# Fitting a minibinder to a DUF1579 protein

The surface this binder covers is a run of strands and nearby loops, where hydrophobic side chains lie among charged ones. It belongs to a DUF1579 domain-containing protein from Actinomycetes, and the sequence shown may be just one domain.

Target sequence: MQDVPDPDGEDVTAFASDVRLSGSPDDDHAETWDRPFAEMPASLEGNWSSRWNAEGVEWQQGRGKLSVDGEQVYILFDWDDGTKHGLIEARWNGQDRLIGRYLNLSSPEITRPWVGLIVGAARIDGEHSGGRIDFRRIGAGNGRTR

Starting binder, 70 residues: QEADEFEEEDAAYGWGLNSKQRKEQRKFVKKARKFLALMQKALAEAAAKGESPGSVSMDDLFELLMENMQ

Predicted starting complex, target first:
């Protein structure tokens, strides 16, 4: 845990809550735990970029936003310049996965399975039966939300 | 409508949902439909002002979402 003892110098005040070795290059952020259950799923809250594809559907890209209510995770994402939206409801499995379902809000009565793999604090690699729905952190939620 | 039952079967087929999970899924779908209506209204209001849908704040949309998922 005392990871690289002094990657930037002797003063380790940036270890506000450290026990991690990777993630943020700036240790002012209390992130970078490779043990997601300690702050999970709340540590995932914030702004994300999104991308998804499916059979017969080329990659779509857009914004995303994740919020947590207990162990329930909601992710709203968009594409086509914000004209179309998808919604995920999932639960953290206690380790490294979000297990749930998604809706394309153009057809909100059809849910499909979705599983997201949490890869550090800034990446969720998700899959559904026809392809991928992935998220990458934007601005890490340090008070900016757009 | 009758399509709702087909959707439940599709979701259960894909995940093998138990009875509790099917109830939660139905609640999720109903709340998402209400959220969709509110979101469409917000996007239409932006369009009426000549604003792009992408200019609508995700924070604002997310607040509508959370009001309907609570």
């Amino acid at each position: 845990m005392q990871d690289v003892p002094d990657p930037d110098g002797e003063d380790v005040t940036a270890f506000a809550s450290d026990v991690r070795l990777s993630g943020s290059p700036d240790d002012d952020h209390a992130e970078t735990w490779d043990r997601p259950f300690a702050e999970m799923p709340a540590s995932l809250e914030g702004n994300w970029s999104s991308r998804w594809n499916a059979e017969g559907v080329e990659w779509q890209q857009g914004r995303g936003k994740l919020s947590v209510d207990g162990e329930q995770v909601y992710i709203l994402f968009d594409w086509d310049d914000g004209t179309k939206h998808g919604l995920i409801e999932a639960r953290w499995n206690g380790q490294d996965r979000l297990i749930g379902r998604y809706l394309n809000l153009s057809s909100p009565e059809i849910t499909r399975p979705w599983v997201g793999l949490i890869v550090g604090a800034a990446r969720i690699d998700g899959e559904h039966s026809g392809g991928r729905i992935d998220f990458r952190r934007i601005g890490a939620g340090n008070g900016r939300t757009r | 409508q009758e399509a709702d039952e087909f959707e439940e079967e599709d979701a259960a087929y894909g995940w093998g949902l138990n009875s509790k999970q099917r109830k939660e899924q139905r609640k999720f779908v109903k709340k998402a439909r209400k959220f969709l209506a509110l979101m469409q209204k917000a996007l239409a209001e932006a369009a009426a002002k000549g604003e792009s849908p992408g200019s609508v704040s995700m924070d604002d949309l997310f607040e509508l979402l959370m009001e309907n998922m609570q």

The binder meets this surface with its second and third helices and the loop between them. Each trial mutates the best design so far and is compared with it. All structures and binding effects here are computed, not measured, and could be mistaken.

## Helix 2, the loops and helix 1

In trial 1, with glutamate in place of Ala32 and leucine in place of Gln70, the complex is predicted to form far less readily. Ala32, in helix 2, grazes the target's Leu87, Leu103 and Leu105, while Gln70, at the binder's tail, brushes the target's Asp69. The variant has no reliable pose. A charge among leucines is a plausible cause, though the two mutations are not tested apart.

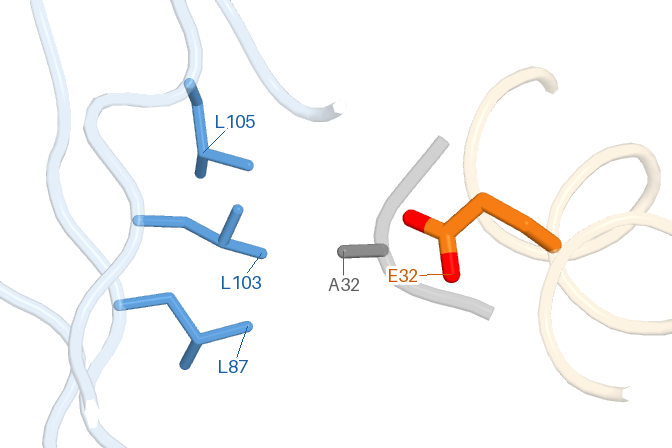
Glutamate in place of Ala32, overlaid on the earlier pose near the target's Leu87, Leu103 and Leu105, with the old side chain gray, the new one orange and target residues blue. The close-ups each come from a single predicted structure, whose polar contacts are dashed; a bond that most other predictions lack is treated as absent in the text.

Trial 2 brings phenylalanine in place of Leu43 and serine in place of Gly54. The pair hurts predicted binding. Phe43, in helix 2, rests against the target's His85, which leucine only skims. In the loop, however, Gly54 makes backbone hydrogen bonds to the target's Arg63 and Asp81, whereas serine keeps just a faint touch on Asp81. That loss may outweigh the closer packing.

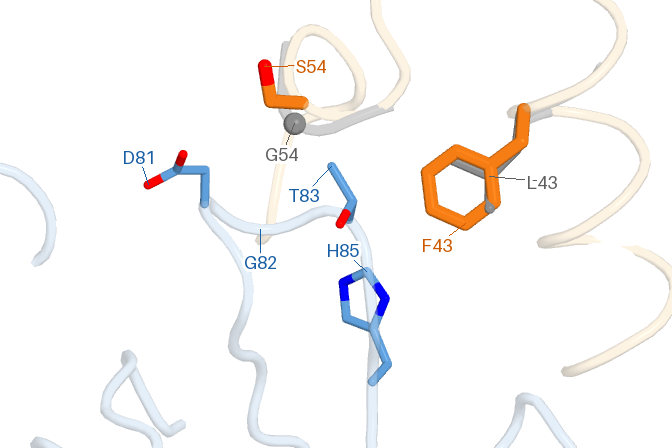
Phenylalanine in place of Leu43 and serine in place of Gly54, with the target's Asp81, Gly82, Thr83 and His85.

In trial 3, tyrosine in place of Phe6 yields a binder expected to grip about as firmly as the best design so far. Neither ring has a lasting contact with the target from this spot in helix 1, so the added hydroxyl seems to have little to do. The starting design stays.

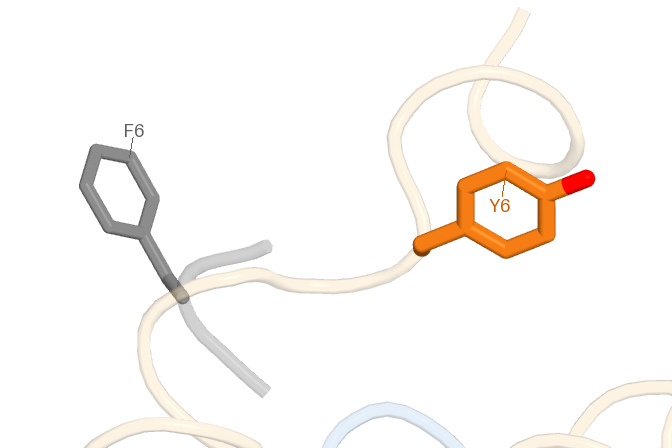
Tyrosine in place of Phe6, with no target residue close enough to draw.

If the binder takes aspartate in place of Glu7, histidine in place of Ala32 and tyrosine in place of Leu36, as in trial 4, the modelled complex forms far less readily. Glu7 has no regular target partner, but Ala32 faces the target's leucines and Leu36 lies against its Leu105 and Pro108. No dependable pose emerges. Two new rings may crowd this face of helix 2, although neither can be blamed individually.

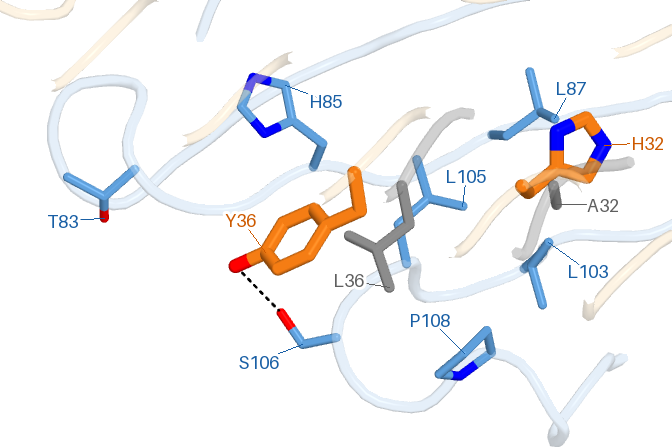
Histidine in place of Ala32 and tyrosine in place of Leu36, near the target's Leu87, Leu103, Leu105 and Pro108.

## Helix 3 and the strands beneath it

Consider phenylalanine in place of Met58, in trial 5. It helps predicted binding. Methionine, in helix 3, lies across the target's Arg63, Gly64, Lys65 and Leu76. The ring keeps these neighbours and also reaches the target's Phe77 and Asp78, probably because a broad, flat side chain covers the strands more fully.

Nearby, the binder's Leu61 gains contact with the target's His85, while the binder's Gly54 loses its backbone bond to the target's Asp81. Phe58 is carried forward.

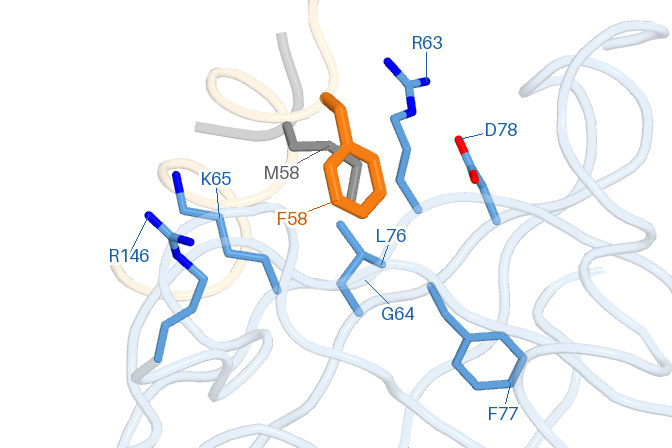
Phenylalanine in place of Met58, with the target's Arg63, Gly64, Lys65, Leu76, Phe77 and Asp78.

In trial 6, serine in place of Ala32 with proline in place of Asp59 gives a far weaker predicted grip. Ala32 now sits against the target's Leu103, and Asp59, in helix 3, forms a salt bridge with the target's Lys65. The variant cannot be placed with confidence. Proline removes the charge and may distort the helix, but this trial alone cannot separate its effect from serine's.

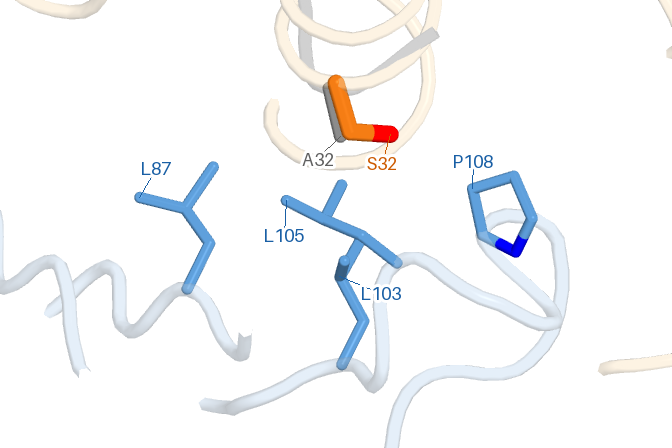
Serine in place of Ala32, overlaid on the earlier pose near the target's Leu87, Leu103 and Leu105.

With tyrosine in place of Phe6 and phenylalanine in place of Leu65, the complex in trial 7 is expected to form more readily. From helix 3, leucine reaches only the target's Leu87, whereas phenylalanine also meets its Tyr74, Ile75 and Leu76. Tyr6 still lacks a stable partner and made little difference alone, so the likely source of the gain is Phe65 filling out a hydrophobic patch. Both mutations are kept.

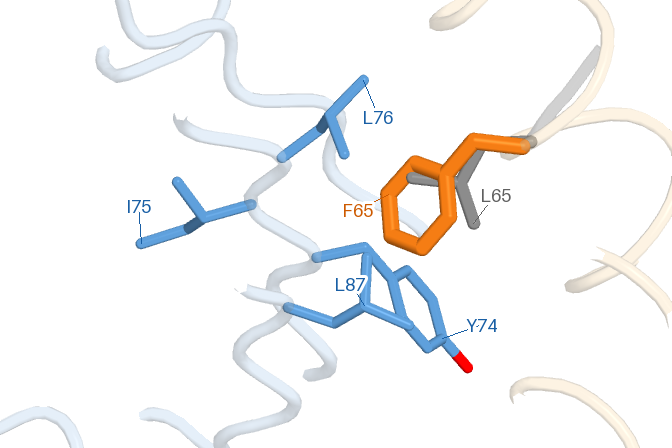
Phenylalanine in place of Leu65, with the target's Tyr74, Ile75, Leu76 and Leu87.

## The face of helix 2, and helix 1

Trial 8 tests alanine in place of Phe28 and lysine in place of Val29. Together they badly hurt predicted binding. Phe28 spreads over the target's Leu87, Ile88, Glu89, Arg101, Leu103 and Thr111, and Val29 leans on its Glu109. The variant finds no convincing pose. Lysine could in principle pair with that glutamate, so losing the ring is the likelier cause, though this is an inference.

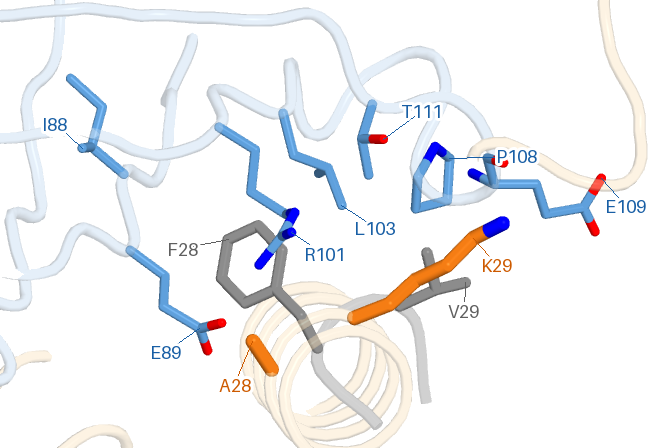
Alanine in place of Phe28 and lysine in place of Val29, overlaid on the earlier pose near the target's Glu89, Arg101, Leu103 and Glu109.

In trial 9, alanine in place of Glu8 and glutamate in place of Asp10 leave the predicted grip about as firm as before. Neither helix 1 position holds onto the target, before or after, which probably explains why dropping one charge and moving another matters so little. Neither mutation is kept.

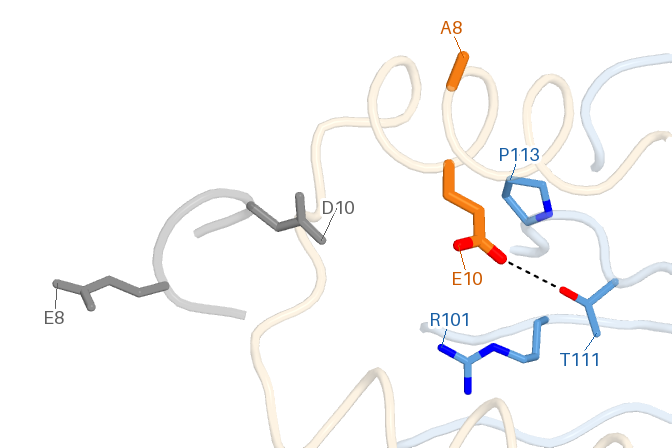
Alanine in place of Glu8 and glutamate in place of Asp10, with the target's Arg101, Thr111 and Pro113.

If the binder takes methionine in place of Phe28 and arginine in place of Val29, as in trial 10, the computed complex forms less readily. Methionine touches the target's Glu89, Arg101 and Tyr102 but gives up Leu87, Ile88, Leu103 and Thr111. Arg29 reaches the target's Thr111 as well as Glu109, and the binder's Lys31 gains a salt bridge to the target's Glu89. These additions apparently cannot replace the ring's hydrophobic contacts.

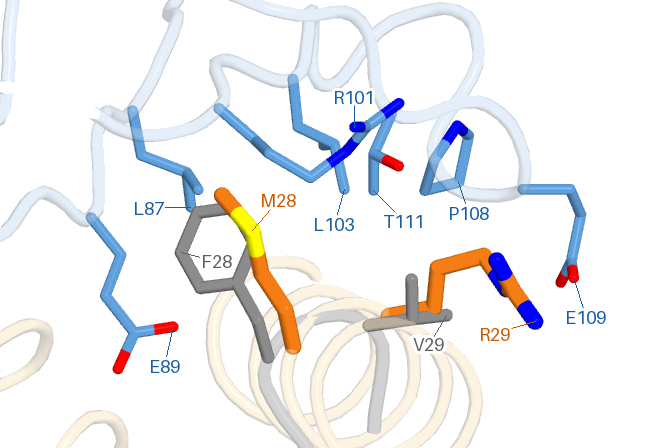
Methionine in place of Phe28 and arginine in place of Val29, near the target's Leu87, Glu89, Arg101, Leu103 and Glu109.

Trial 11 looks at serine in place of Ala32 on its own. It makes little difference to predicted binding. Serine sits against the target's Leu103 just as alanine does, suggesting that a small side chain fits here even when somewhat polar. This also points to proline as the main trouble in trial 6. Alanine stays.

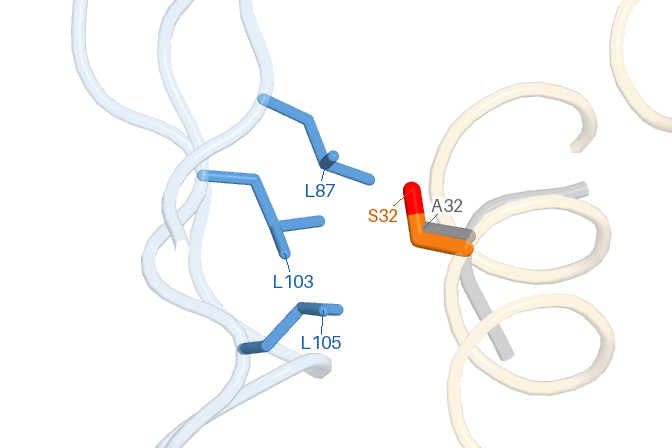
Serine in place of Ala32, with the target's Leu87, Leu103 and Leu105.

## Across helices 2 and 3

In trial 12, glutamate in place of Phe62 yields a binder predicted to grip far less firmly. The ring, in helix 3, covers the target's Lys65, Leu66, Ser67 and Leu76. Glutamate stays against Lys65 and hydrogen bonds to Ser67, but leaves both leucines. The binder's Phe65 also loses the target's Ile75. A new polar bond seems a poor exchange for this packing.

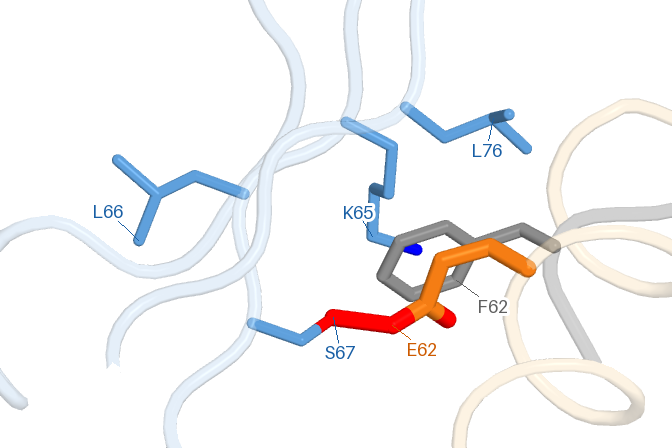
Glutamate in place of Phe62, with the target's Lys65, Leu66, Ser67 and Leu76.

With arginine in place of Val29, serine in place of Gly54 and isoleucine in place of Met66, the modelled complex in trial 13 forms more readily. Arg29 adds the target's Thr111 to its contact with Glu109, and its positive charge may suit that acidic neighbour. Ile66, in helix 3, keeps methionine's contacts with the target's Ser67 and Tyr74. Elsewhere, the binder's Glu24 gains a salt bridge to the target's Arg101.

Unlike in trial 2, Gly54 now has no persistent target bonds to lose, which may be why serine is tolerated. No single mutation can take the credit, and all three are carried forward.

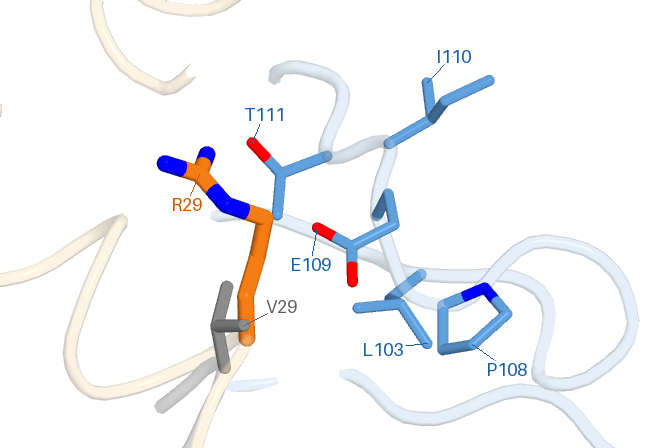
Arginine in place of Val29, with the target's Pro108, Glu109, Ile110 and Thr111.

Trial 14 combines methionine in place of Phe28 with leucine in place of Ala32. Predicted binding suffers greatly. The pose shifts: Met28 abandons the ring's site for the target's Tyr74, and Leu32 meets the target's Leu87 instead of Leu103. The binder's Glu24 and Gln25 lose their polar bonds to the target's Arg101 and Thr111. Losing the ring while adding bulk one turn away may unseat helix 2.

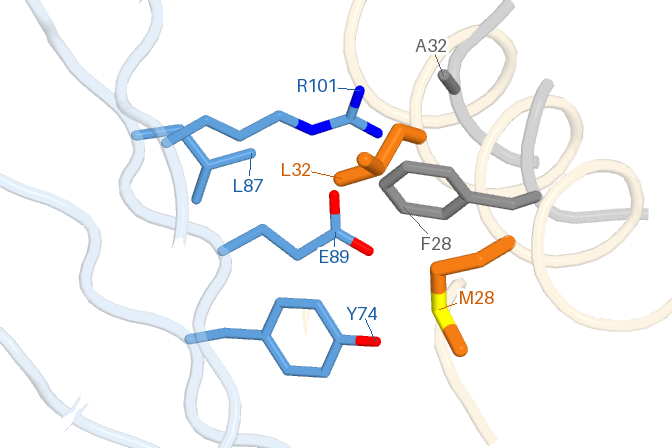
Methionine in place of Phe28 and leucine in place of Ala32, with the target's Tyr74, Leu87, Glu89 and Arg101.

In trial 15, valine in place of Phe62 gives a much weaker computed grip. Valine touches only the target's Lys65, losing Leu66, Ser67 and Leu76, and the binder's Glu24 loses its salt bridge. Since uncharged valine and charged glutamate both fare badly, the position seems to need the ring's size and shape as well as its hydrophobicity.

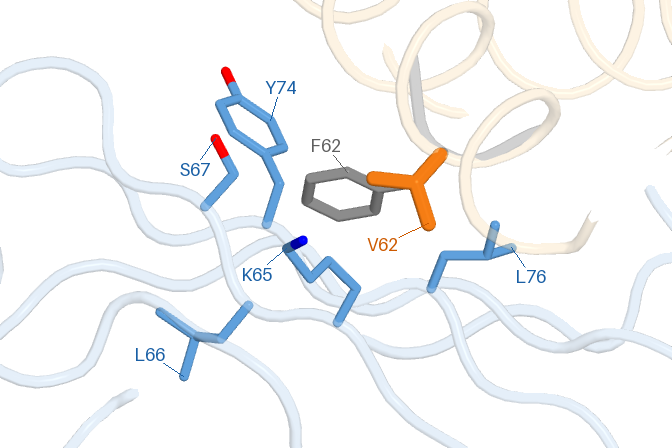
Valine in place of Phe62, with the target's Lys65, Leu66, Ser67 and Leu76.

If the binder takes isoleucine in place of Phe65 and arginine in place of Gln70, as in trial 16, the complex is expected to form far less readily. Isoleucine retains the target's Leu76 and Leu87 but misses Tyr74 and Ile75. Arg70 keeps glutamine's contact with the target's Tyr74 and adds a hydrogen bond to the backbone of its Val68. The shrunken coverage at position 65 is the likelier cause, consistent with trial 7.

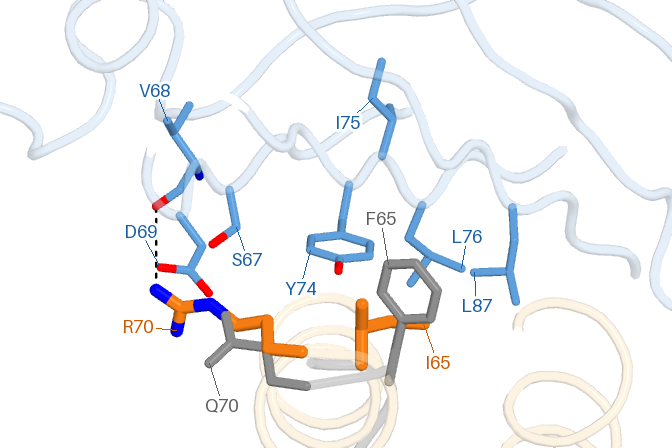
Isoleucine in place of Phe65 and arginine in place of Gln70, with the target's Val68, Tyr74, Ile75, Leu76 and Leu87.

Take leucine in place of Ala3 and glutamate in place of Asp10, in trial 17. Predicted binding hardly changes. Position 3 engages the target with neither side chain, and Glu10 loses only aspartate's glancing touch on the target's Thr111. Little seems to be at stake at these helix 1 sites, and neither mutation is kept.

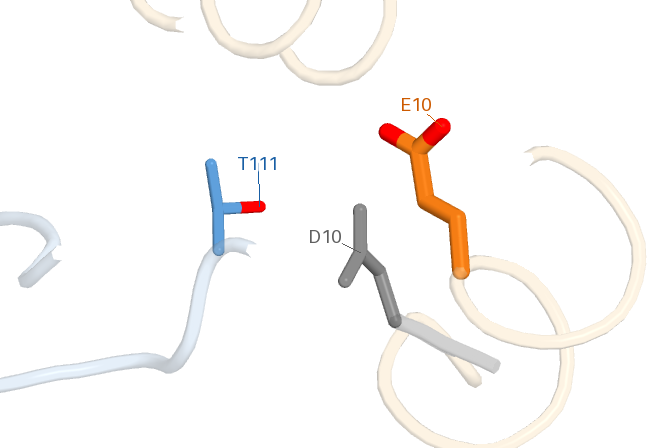
Glutamate in place of Asp10, with the target's Thr111.

In trial 18, phenylalanine in place of Arg29 and glycine in place of Phe65 yield a binder predicted to grip far less firmly. It adopts a different pose, with Phe29 against the target's Glu127 and Arg132 instead of Glu109 and Thr111. Gly65 leaves the ring's hydrophobic patch and only grazes the target's Ile99. Glycine removes the side chain and tends to loosen helices, though Phe29 may contribute too.

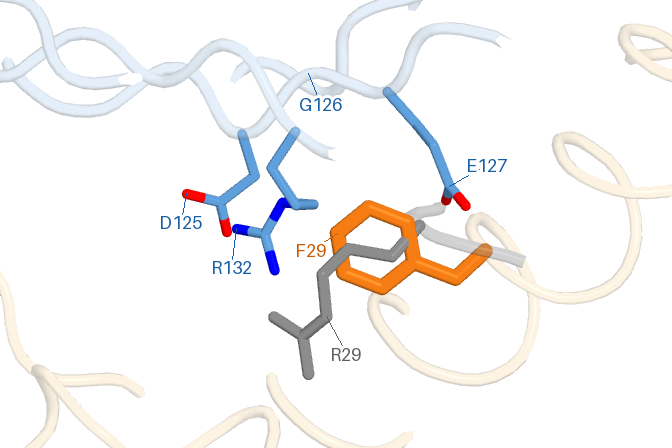
Phenylalanine in place of Arg29, with the target's Asp125, Gly126, Glu127 and Arg132.

## The whole interface

The best design overall comes from trial 13 and is predicted to bind far better than the start. It carries Tyr6, Arg29, Ser54, Phe58, Phe65 and Ile66.

Final sequence: QEADEYEEEDAAYGWGLNSKQRKEQRKFRKKARKFLALMQKALAEAAAKGESPSSVSFDDLFELFIENMQ

Its interface is modelled with confidence. In this model helix 1 also takes part, with the binder's Tyr6 against the target's Glu109 and the binder's Tyr13 hydrogen bonded to the target's Arg112.

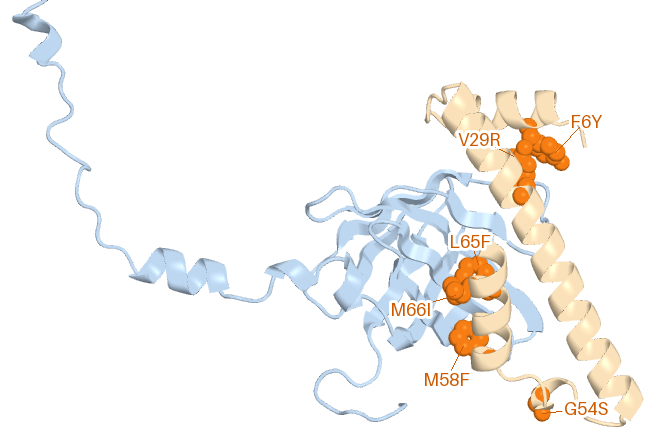
The final complex, with the target pale blue, the binder pale orange and side chains that differ from the start as orange spheres.

The predictions favor broad aromatic side chains laid across the target's strands. In helix 3, that means Phe58, Phe62 and Phe65 around the target's Leu76. In helix 2, it means Phe28 over the target's Leu87, Arg101 and Leu103, with a small residue such as alanine or serine at binder position 32.

Around these rings, the favored design keeps salt bridges from its Glu24 and Asp59 to the target's Arg101 and Lys65, and places Arg29 beside the target's Glu109, though their separate contributions are untested. The helix 1 positions tried appear tolerant. The predictions argue against giving up the rings at binder positions 28, 62 or 65, even where new polar bonds form. More tentatively, they also argue against bulk or charge at position 32 and proline at position 59.